# Nanobody replacements at an interface with CheW

The target was the purine-binding chemotaxis protein CheW from Betaproteobacteria.

Target sequence: MAEFKPRGLVVWTLGPLRCALRVGVVERVVPAMELTPLPHAPGSVSGIVNVQGRVIAVIDMRARFGLPERDLQLGDQMLLAHTARRWIGFFVDAVQGVVDEPDQAMVPASDIGAPMSSIAGVVKLADGLILIQDLDRLLSGDEELDLDAALAEHES

Starting nanobody, numbered sequentially along the chain: QVQLQESGGGLVQAGGSLRLSCAASGHTSSIKIMGWFRQAPGKEREFVGAIYLSNGVTSYADSVKDRFTISRDNAKNTVYLEMNNLKPEDTAVYYCAANLNEDSVLRREDDVDYWGQGTQVTVSS

Here is the predicted structure of the unmutated complex.
């Protein structure tokens, strides 16, 4: 019997970066859409969207990775995913597909000196690296509280 | 038990388009990933593409990327394979496939929990 089963990784791009999430945390992939401003939200939140009645905070992933600002383009997509606390969204350039998590290829972020706190590990492929994201590390505790307050005020 | 039934195969000229359907029946709520494989004469069965039913994420083999599109209609328990700009090399029996674990991958024959019966696609030059 055993035990370890390979898990699917959803691979997406953002500028020069290739990133991934375990497929089980991805709720939907939708075309990119305009955001509604959310007053008093933490700076890491670009705004909100309403998807089938659910209000979802959209995280500025380009800013988080230190990438240049970029207007939405035709063909951009938005990933909706869940953390332990909530659904979140973020724009991506494209979702490329799903790959196996390699048995031996995942290197913990600590072993390679990764600069971003949300990186859980790295997978090396023939054409480059894939940065595995841990969405539970995107927002600080203070940012979570600020977001909660801003969302509660919005519901009125 | 899950049963998969393909339809929509046939003869088409090179450069043409064709849409395959795969209807699932039985315990369809257990199906998490659906996809397509194909087997050309004298060759091994190969992955074409897959879609995760809950989140809509798709994945494709390199040989068909940008030409083939997988979509779903969860209300009908059906997935589709739209094949555009068909080439003689696309001639094969196309099989629908299903996997019951949403955290898994559907890419190799060993990933498949249920197969359809297959439908022939023939692309003439």
């Amino acid at each position: 019997m055993a035990e370890f089963k390979p898990r699917g990784l959803v691979v997406w791009t953002l500028g020069p970066l290739r990133c991934a999430l375990r497929v089980g945390v991805v709720e939907r992939v939708v075309p990119a859409m305009e955001l509604t401003p959310l007053p008093h939200a933490p700076g890491s939140v670009s705004g909100i969207v309403n998807v089938q009645g659910r209000v979802i905070a959209v995280i500025d992933m380009r800013a988080r990775f230190g990438l240049p600002e970029r207007d939405l383009q035709l063909g951009d997509q938005m990933l909706l995913a869940h953390t332990a606390r909530r659904w979140i969204g973020f724009f991506v350039d494209a979702v490329q597909g799903v790959v196996d998590e390699p048995d031996q290829a995942m290197v913990p972020a600590s072993d390679i000196g990764a600069p971003m706190s949300s990186i859980a590990g790295v997978v090396k492929l023939a054409d480059g690296l894939i940065l595995i994201q841990d969405l539970d590390r995107l927002l600080s505790g203070d940012e979570e509280l600020d977001l909660d307050a801003a969302l509660a005020e919005h519901e009125s | 038990q899950v049963q998969l039934q393909e339809s929509g195969g046939g003869l088409v000229q090179a450069g043409g388009s064709l849409r395959l359907s795969c209807a699932a029946s039985g315990h369809t709520s257990s199906i998490k990933i659906m996809g397509w494989f194909r087997q050309a004469p004298g060759k091994e069965r190969e992955f074409v593409g897959a879609i995760y039913l809950s989140n809509g994420v798709t994945s494709y083999a390199d040989s068909v990327k940008d030409r083939f599109t997988i979509s779903r209609d969860n209300a009908k328990n059906t997935v589709y394979l739209e094949m555009n700009n068909l080439k003689p090399e696309d001639t094969a029996v196309y099989y629908c496939a299903a996997n019951l674990n949403e955290d898994s991958v559907l890419r190799r024959e060993d990933d498949v929990d249920y197969w359809g019966q297959g439908t022939q696609v023939t692309v003439s030059s």

All structures here were modelled, and every effect on binding is a prediction drawn from them, not a measurement.

## CDR2 and CDR3 against the target's strands

The first mutant, Tyr52Arg/Val57Lys/Thr58Gln in CDR2, was predicted to bind far more weakly than the starting nanobody, which served as the template. In the template, Tyr52 rested on the target's Val23 and Val98, Val57 lay against target Val10, and Thr58 only grazed target Gly97 and Val98. The mutant could not be placed reliably. Positive charges probably suited this valine-rich surface poorly, although no single replacement could be blamed.

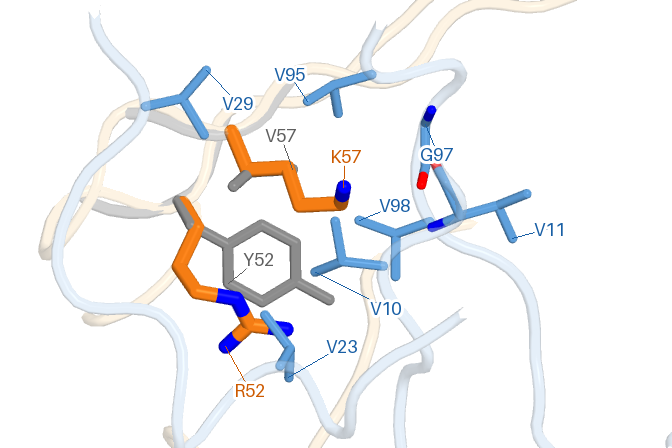
Val57Lys and Tyr52Arg laid onto the template's pose near target Val10, Val23 and Val98, with old side chains gray, new ones orange and target residues blue. In every panel, a dashed line is a polar contact in that particular model; some don't hold up in repeat predictions, and the text doesn't count them.

Ser54Val/Ser59Thr/Val105Leu was computed to be strongly unfavorable, and no dependable complex emerged. In the template, Ser54 had scarcely reached target Glu27, and Val105 of CDR3 had leaned on target Asp100. Ser59 had sat against target Gly97 and hydrogen-bonded to the backbone of Val98. Threonine kept a hydroxyl, but its added methyl may have crowded that close approach.

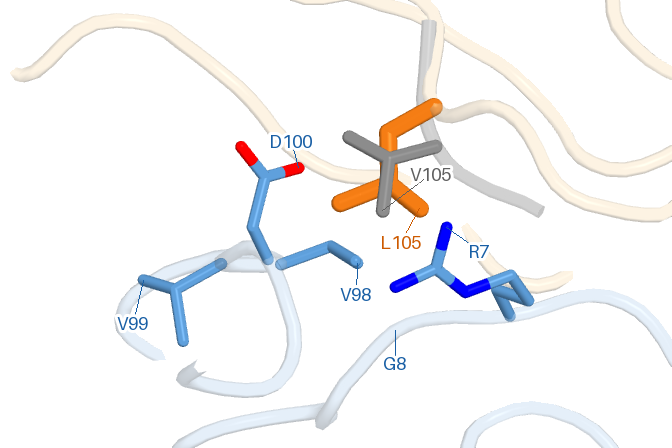
Val105Leu beside target Val98, Val99 and Asp100.

With Tyr52Trp/Asn55Tyr/Asp103Leu, predicted affinity was much lower. The template's Asn55 hydrogen-bonded to the backbone of target Val26 and touched Val26 and Glu27, while its Asp103 paired backbone to backbone with target Gly8. Larger rings at 52 and 55 may not have fitted, but the mutant's position was too uncertain to show this.

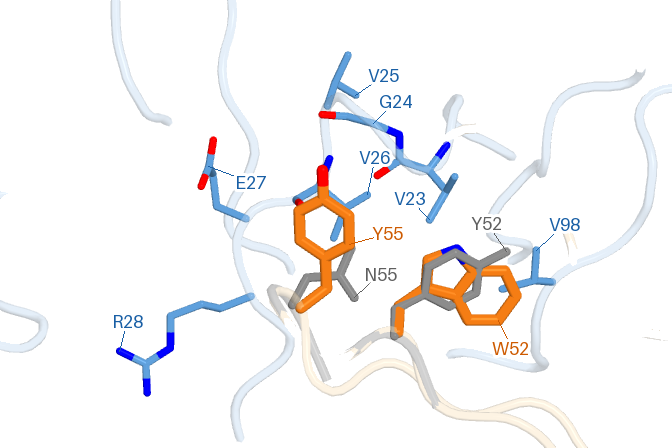
Asn55Tyr and Tyr52Trp laid onto the template's pose near target Val23, Val26, Glu27 and Val98.

The modelled interface deteriorated sharply with Ser104Lys/Val105Tyr in CDR3. Ser104 had brushed target Pro6, Gly8 and Val23, and Val105 had met target Asp100. Both replacements added bulk right after the backbone pairing at binder position 103, which could explain why no convincing binding mode was found.

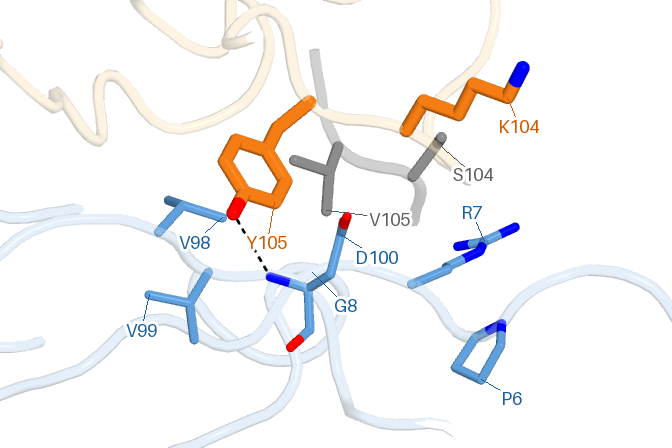
Val105Tyr and Ser104Lys near target Pro6, Gly8 and Asp100.

Ser59Val alone was predicted to be very harmful, and it left the nanobody without a reliable placement. Valine had no hydroxyl to offer the backbone of target Val98, and it was branched where serine had fitted closely against Gly97. Together with the earlier threonine mutant, this suggested a need for a small, unbranched hydrogen-bonding side chain.

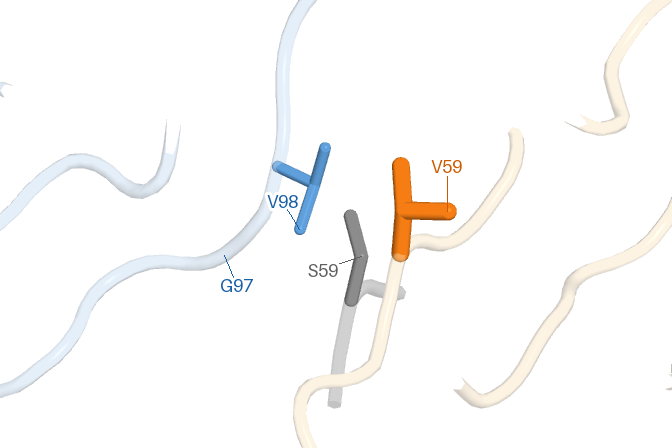
Ser59Val beside target Gly97 and Val98.

## CDR2 along the target's Gly24 to Val29 segment

Asn55Thr was predicted to bind more weakly. Threonine still touched target Val26 and Glu27, but the hydrogen bond to the Val26 backbone gave way to a backbone pairing with target Val29. The binder's Val57 also left target Val10, and Ser59 left Gly97. The loop seemed to have shifted, at a cost the new bond did not repay.

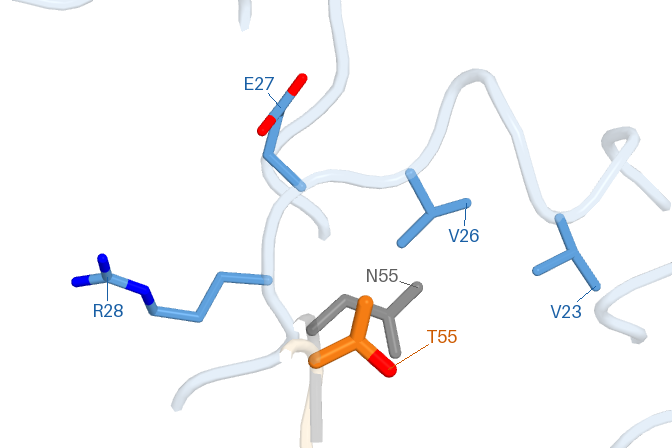
Asn55Thr beside target Val26, Glu27 and Arg28.

For Asn55Glu/Val57Trp/Val105Lys, the computed effect was highly unfavorable, with no trustworthy complex. Glutamate replaced the amide that had bonded to target Val26 and could have repelled the neighboring Glu27. Tryptophan may have been too large for valine's place on target Val10. Lysine might have paired with target Asp100, but any such benefit could not be seen in this combination.

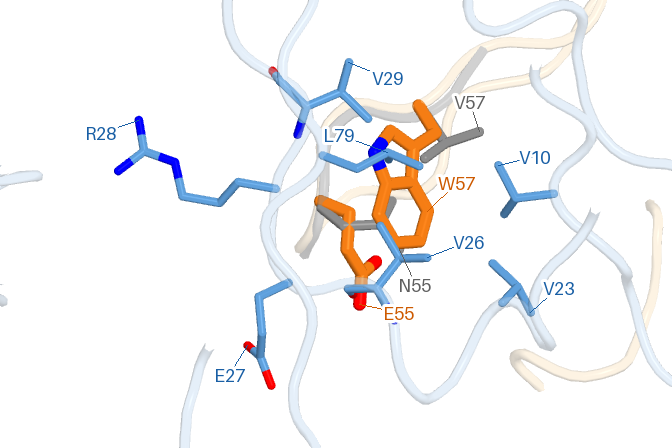
Asn55Glu and Val57Trp laid onto the template's pose near target Val10, Val26, Glu27 and Val29.

Val57Ile was predicted to be harmless, leaving affinity about the same. Isoleucine kept the contact with target Val10 and also reached Val26 and Val29, while the binder's Asn55 no longer lay against Glu27. The gain and loss may have cancelled, and the starting nanobody remained the template.

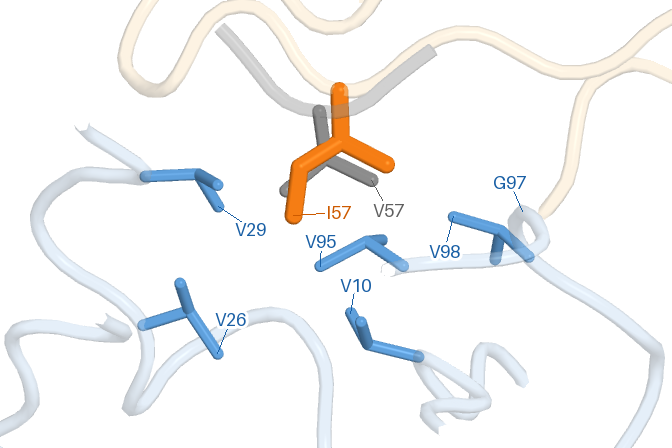
Val57Ile among target Val10, Val26 and Val29.

Leu53Val/Ser54Lys was predicted to bind more tightly and became the template. Neither leucine nor valine at 53 touched the target consistently. Where Ser54 had hardly reached target Glu27, lysine formed a salt bridge with it and hydrogen-bonded to the backbone of Gly24, in a short helix. The binder's Val57 also gained contact with target Val98, while Ser59 slipped off Gly97. A long cationic side chain able to serve both a carboxylate and a carbonyl was the likelier explanation, though it was not tested apart from Val53.

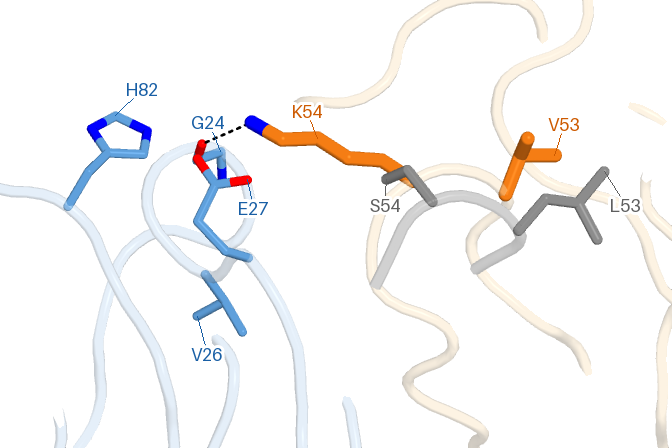
Ser54Lys and Leu53Val near target Gly24 and Glu27.

## Around target Val98 and the N-terminal loop

Predicted affinity was far lower for Tyr52Asp/Thr58Leu/Asn101Asp, which could not be positioned with any certainty. In the template, Tyr52 covered target Val23 and Val98, Thr58 skimmed Gly97, and Asn101 in CDR3 lay on target Phe4. The mutant thus put carboxylates at sites that had faced nonpolar side chains, a plausible but unconfirmed cause.

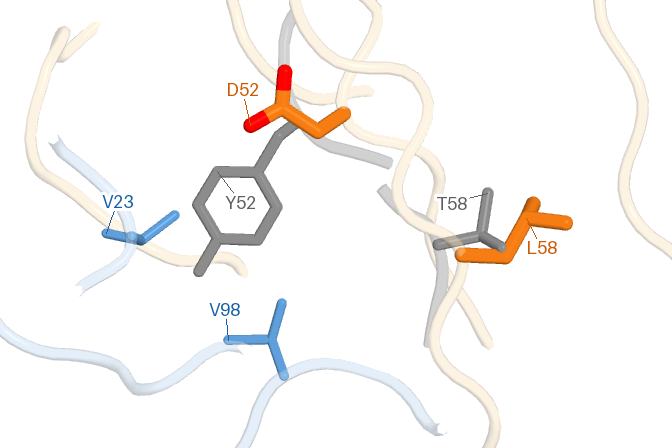
Tyr52Asp and Thr58Leu near target Val23 and Val98.

The modelled interface improved with Arg107Lys in CDR3, and this replacement was carried forward. Arginine had made only glancing contact with target Val98, whereas lysine hydrogen-bonded to its backbone. The binder's Ser59 returned to Gly97 and its Asp111 formed a salt bridge with target Lys5, although Val57 drew away from Val98 and Val105 from Asp100. A donor with less reach than arginine apparently met the strand's edge more easily.

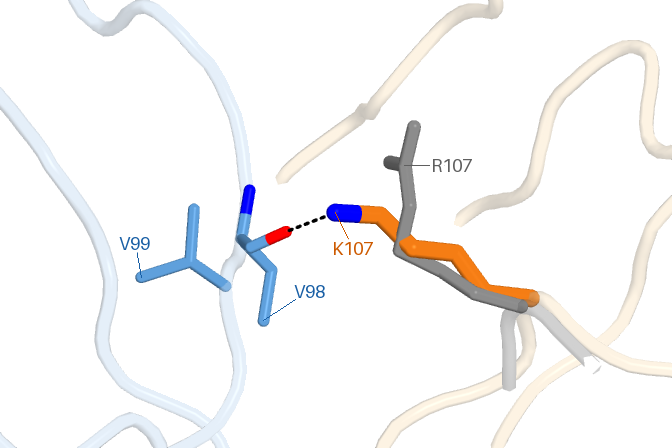
Arg107Lys beside target Val98 and Val99.

Ser104Asn was computed to be unfavorable. Like serine, asparagine only brushed target Pro6, Gly8 and Val23, so the local contacts did not explain the result. Elsewhere, the binder's Ser59 lost Gly97 and the salt bridge from Asp111 to target Lys5 opened. The larger side chain may have nudged CDR3 out of place.

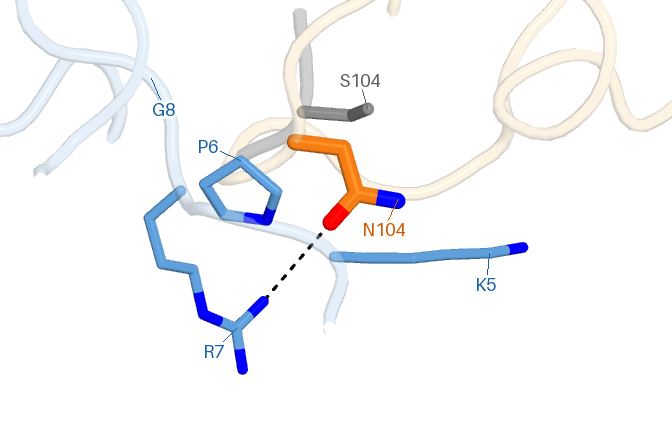
Ser104Asn beside target Lys5, Pro6, Arg7 and Gly8.

Lys54Ser/Lys107Arg/Arg108Thr was predicted to bind much more weakly. Restoring Ser54 removed the bonds to target Gly24 and Glu27, and restoring Arg107 removed the hydrogen bond to Val98. Thr108 had no lasting contact where arginine had formed a salt bridge with target Asp100. The binder's Asp111 also released Lys5, though Val105 regained Asp100. The combined loss of polar anchors in both loops probably accounted for the size of the drop.

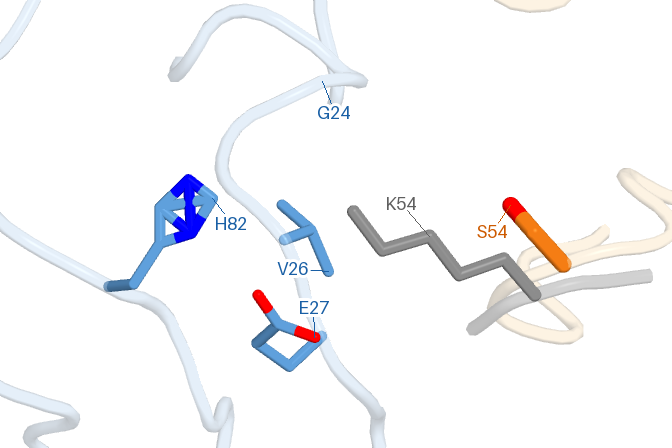
Lys54Ser near target Gly24 and Glu27.

Tyr52His on its own was predicted to be severely harmful. Histidine still sat on target Val23 and Val98, but the binder's Val57 now touched Gly97 and Val98, Ser59 lost Gly97, and Asp111 lost its salt bridge to Lys5. The smaller, more polar ring probably covered the valines less well and let the nanobody settle differently.

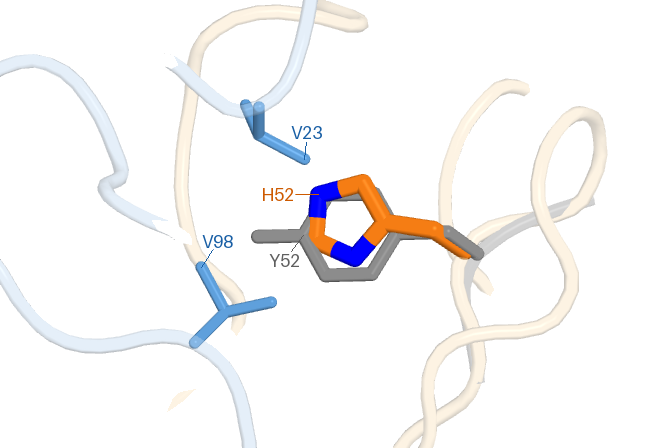
Tyr52His against target Val23 and Val98.

Predicted affinity was higher with Asp103Glu/Ser104Gly/Lys107His, which became the template. Glu103 kept the backbone pairing with target Gly8 but lacked the salt bridge that aspartate had made to Arg22. Gly104 lightly touched target Arg7 as well as Pro6, Gly8 and Val23. His107 preserved the hydrogen bond to the Val98 backbone, lay against Val98 and Val99, and added a hydrogen bond to Asp100, which the binder's Val105 touched again. A compact ring that could both pack and hydrogen-bond seemed well matched to this strand, and glycine may have given the loop room, but their contributions were not separated.

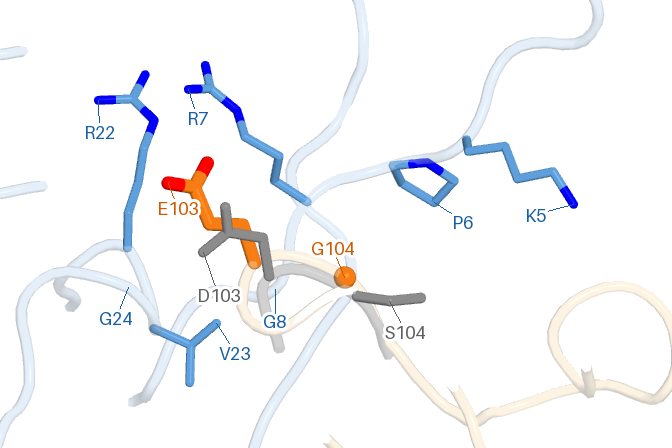
Asp103Glu and Ser104Gly near target Pro6, Arg7, Gly8 and Arg22.

With Tyr52Phe/Arg108Leu, the modelled interface deteriorated. Phenylalanine retained tyrosine's contacts with target Val23 and Val98. Leucine, however, had no stable partner in place of arginine's salt bridge to Asp100, and the binder's Asp110 lost a backbone hydrogen bond with target Lys5. The broken salt bridge was the more visible cause, but a role for tyrosine's hydroxyl could not be excluded.

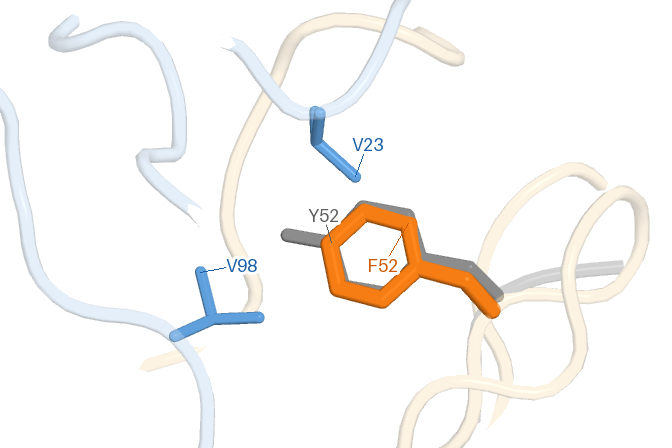
Tyr52Phe against target Val23 and Val98.

## What the CheW surface favored

The best design carried Leu53Val/Ser54Lys/Asp103Glu/Ser104Gly/Arg107His. It was predicted to bind far more tightly than the starting nanobody, and its interface was modelled with confidence.

Final sequence: QVQLQESGGGLVQAGGSLRLSCAASGHTSSIKIMGWFRQAPGKEREFVGAIYVKNGVTSYADSVKDRFTISRDNAKNTVYLEMNNLKPEDTAVYYCAANLNEEGVLHREDDVDYWGQGTQVTVSS

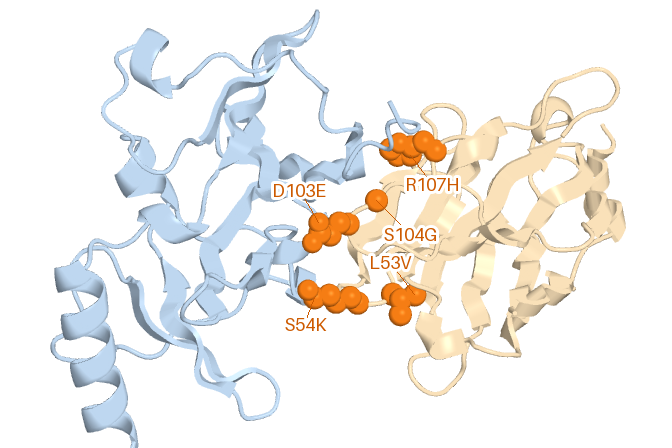
The whole final complex, with the target pale blue, the binder pale orange and the side chains that differ from the start as orange spheres.

In CDR2, the predictions favored a nonpolar center bordered by polar bonds. They preferred tyrosine at binder position 52 over target Val23 and Val98, and a medium aliphatic side chain, valine or isoleucine, at 57 against Val10. Around these, they favored Lys54 for target Glu27 and the Gly24 backbone, Asn55 for the Val23 and Val26 backbone, and a small Ser59 for Gly97 and the Val98 backbone.

In CDR3, they favored keeping the backbone of position 103 paired with target Gly8, and a very small residue at 104. Position 107 did best with a compact hydrogen-bond donor for the Val98 backbone, with histidine also reaching Val99 and Asp100. Target Asp100 was further met by the binder's Val105 and by a salt bridge from Arg108, while Asp110 held target Lys5.

The predictions argued most directly against histidine at 52, threonine at 55, valine at 59 and asparagine at 104, each tested alone. Charge or extra bulk at 52, lysine or tryptophan at 57, larger residues at 105 and loss of the positive charge at 108 also looked best avoided, though that evidence came only from mutants with several replacements.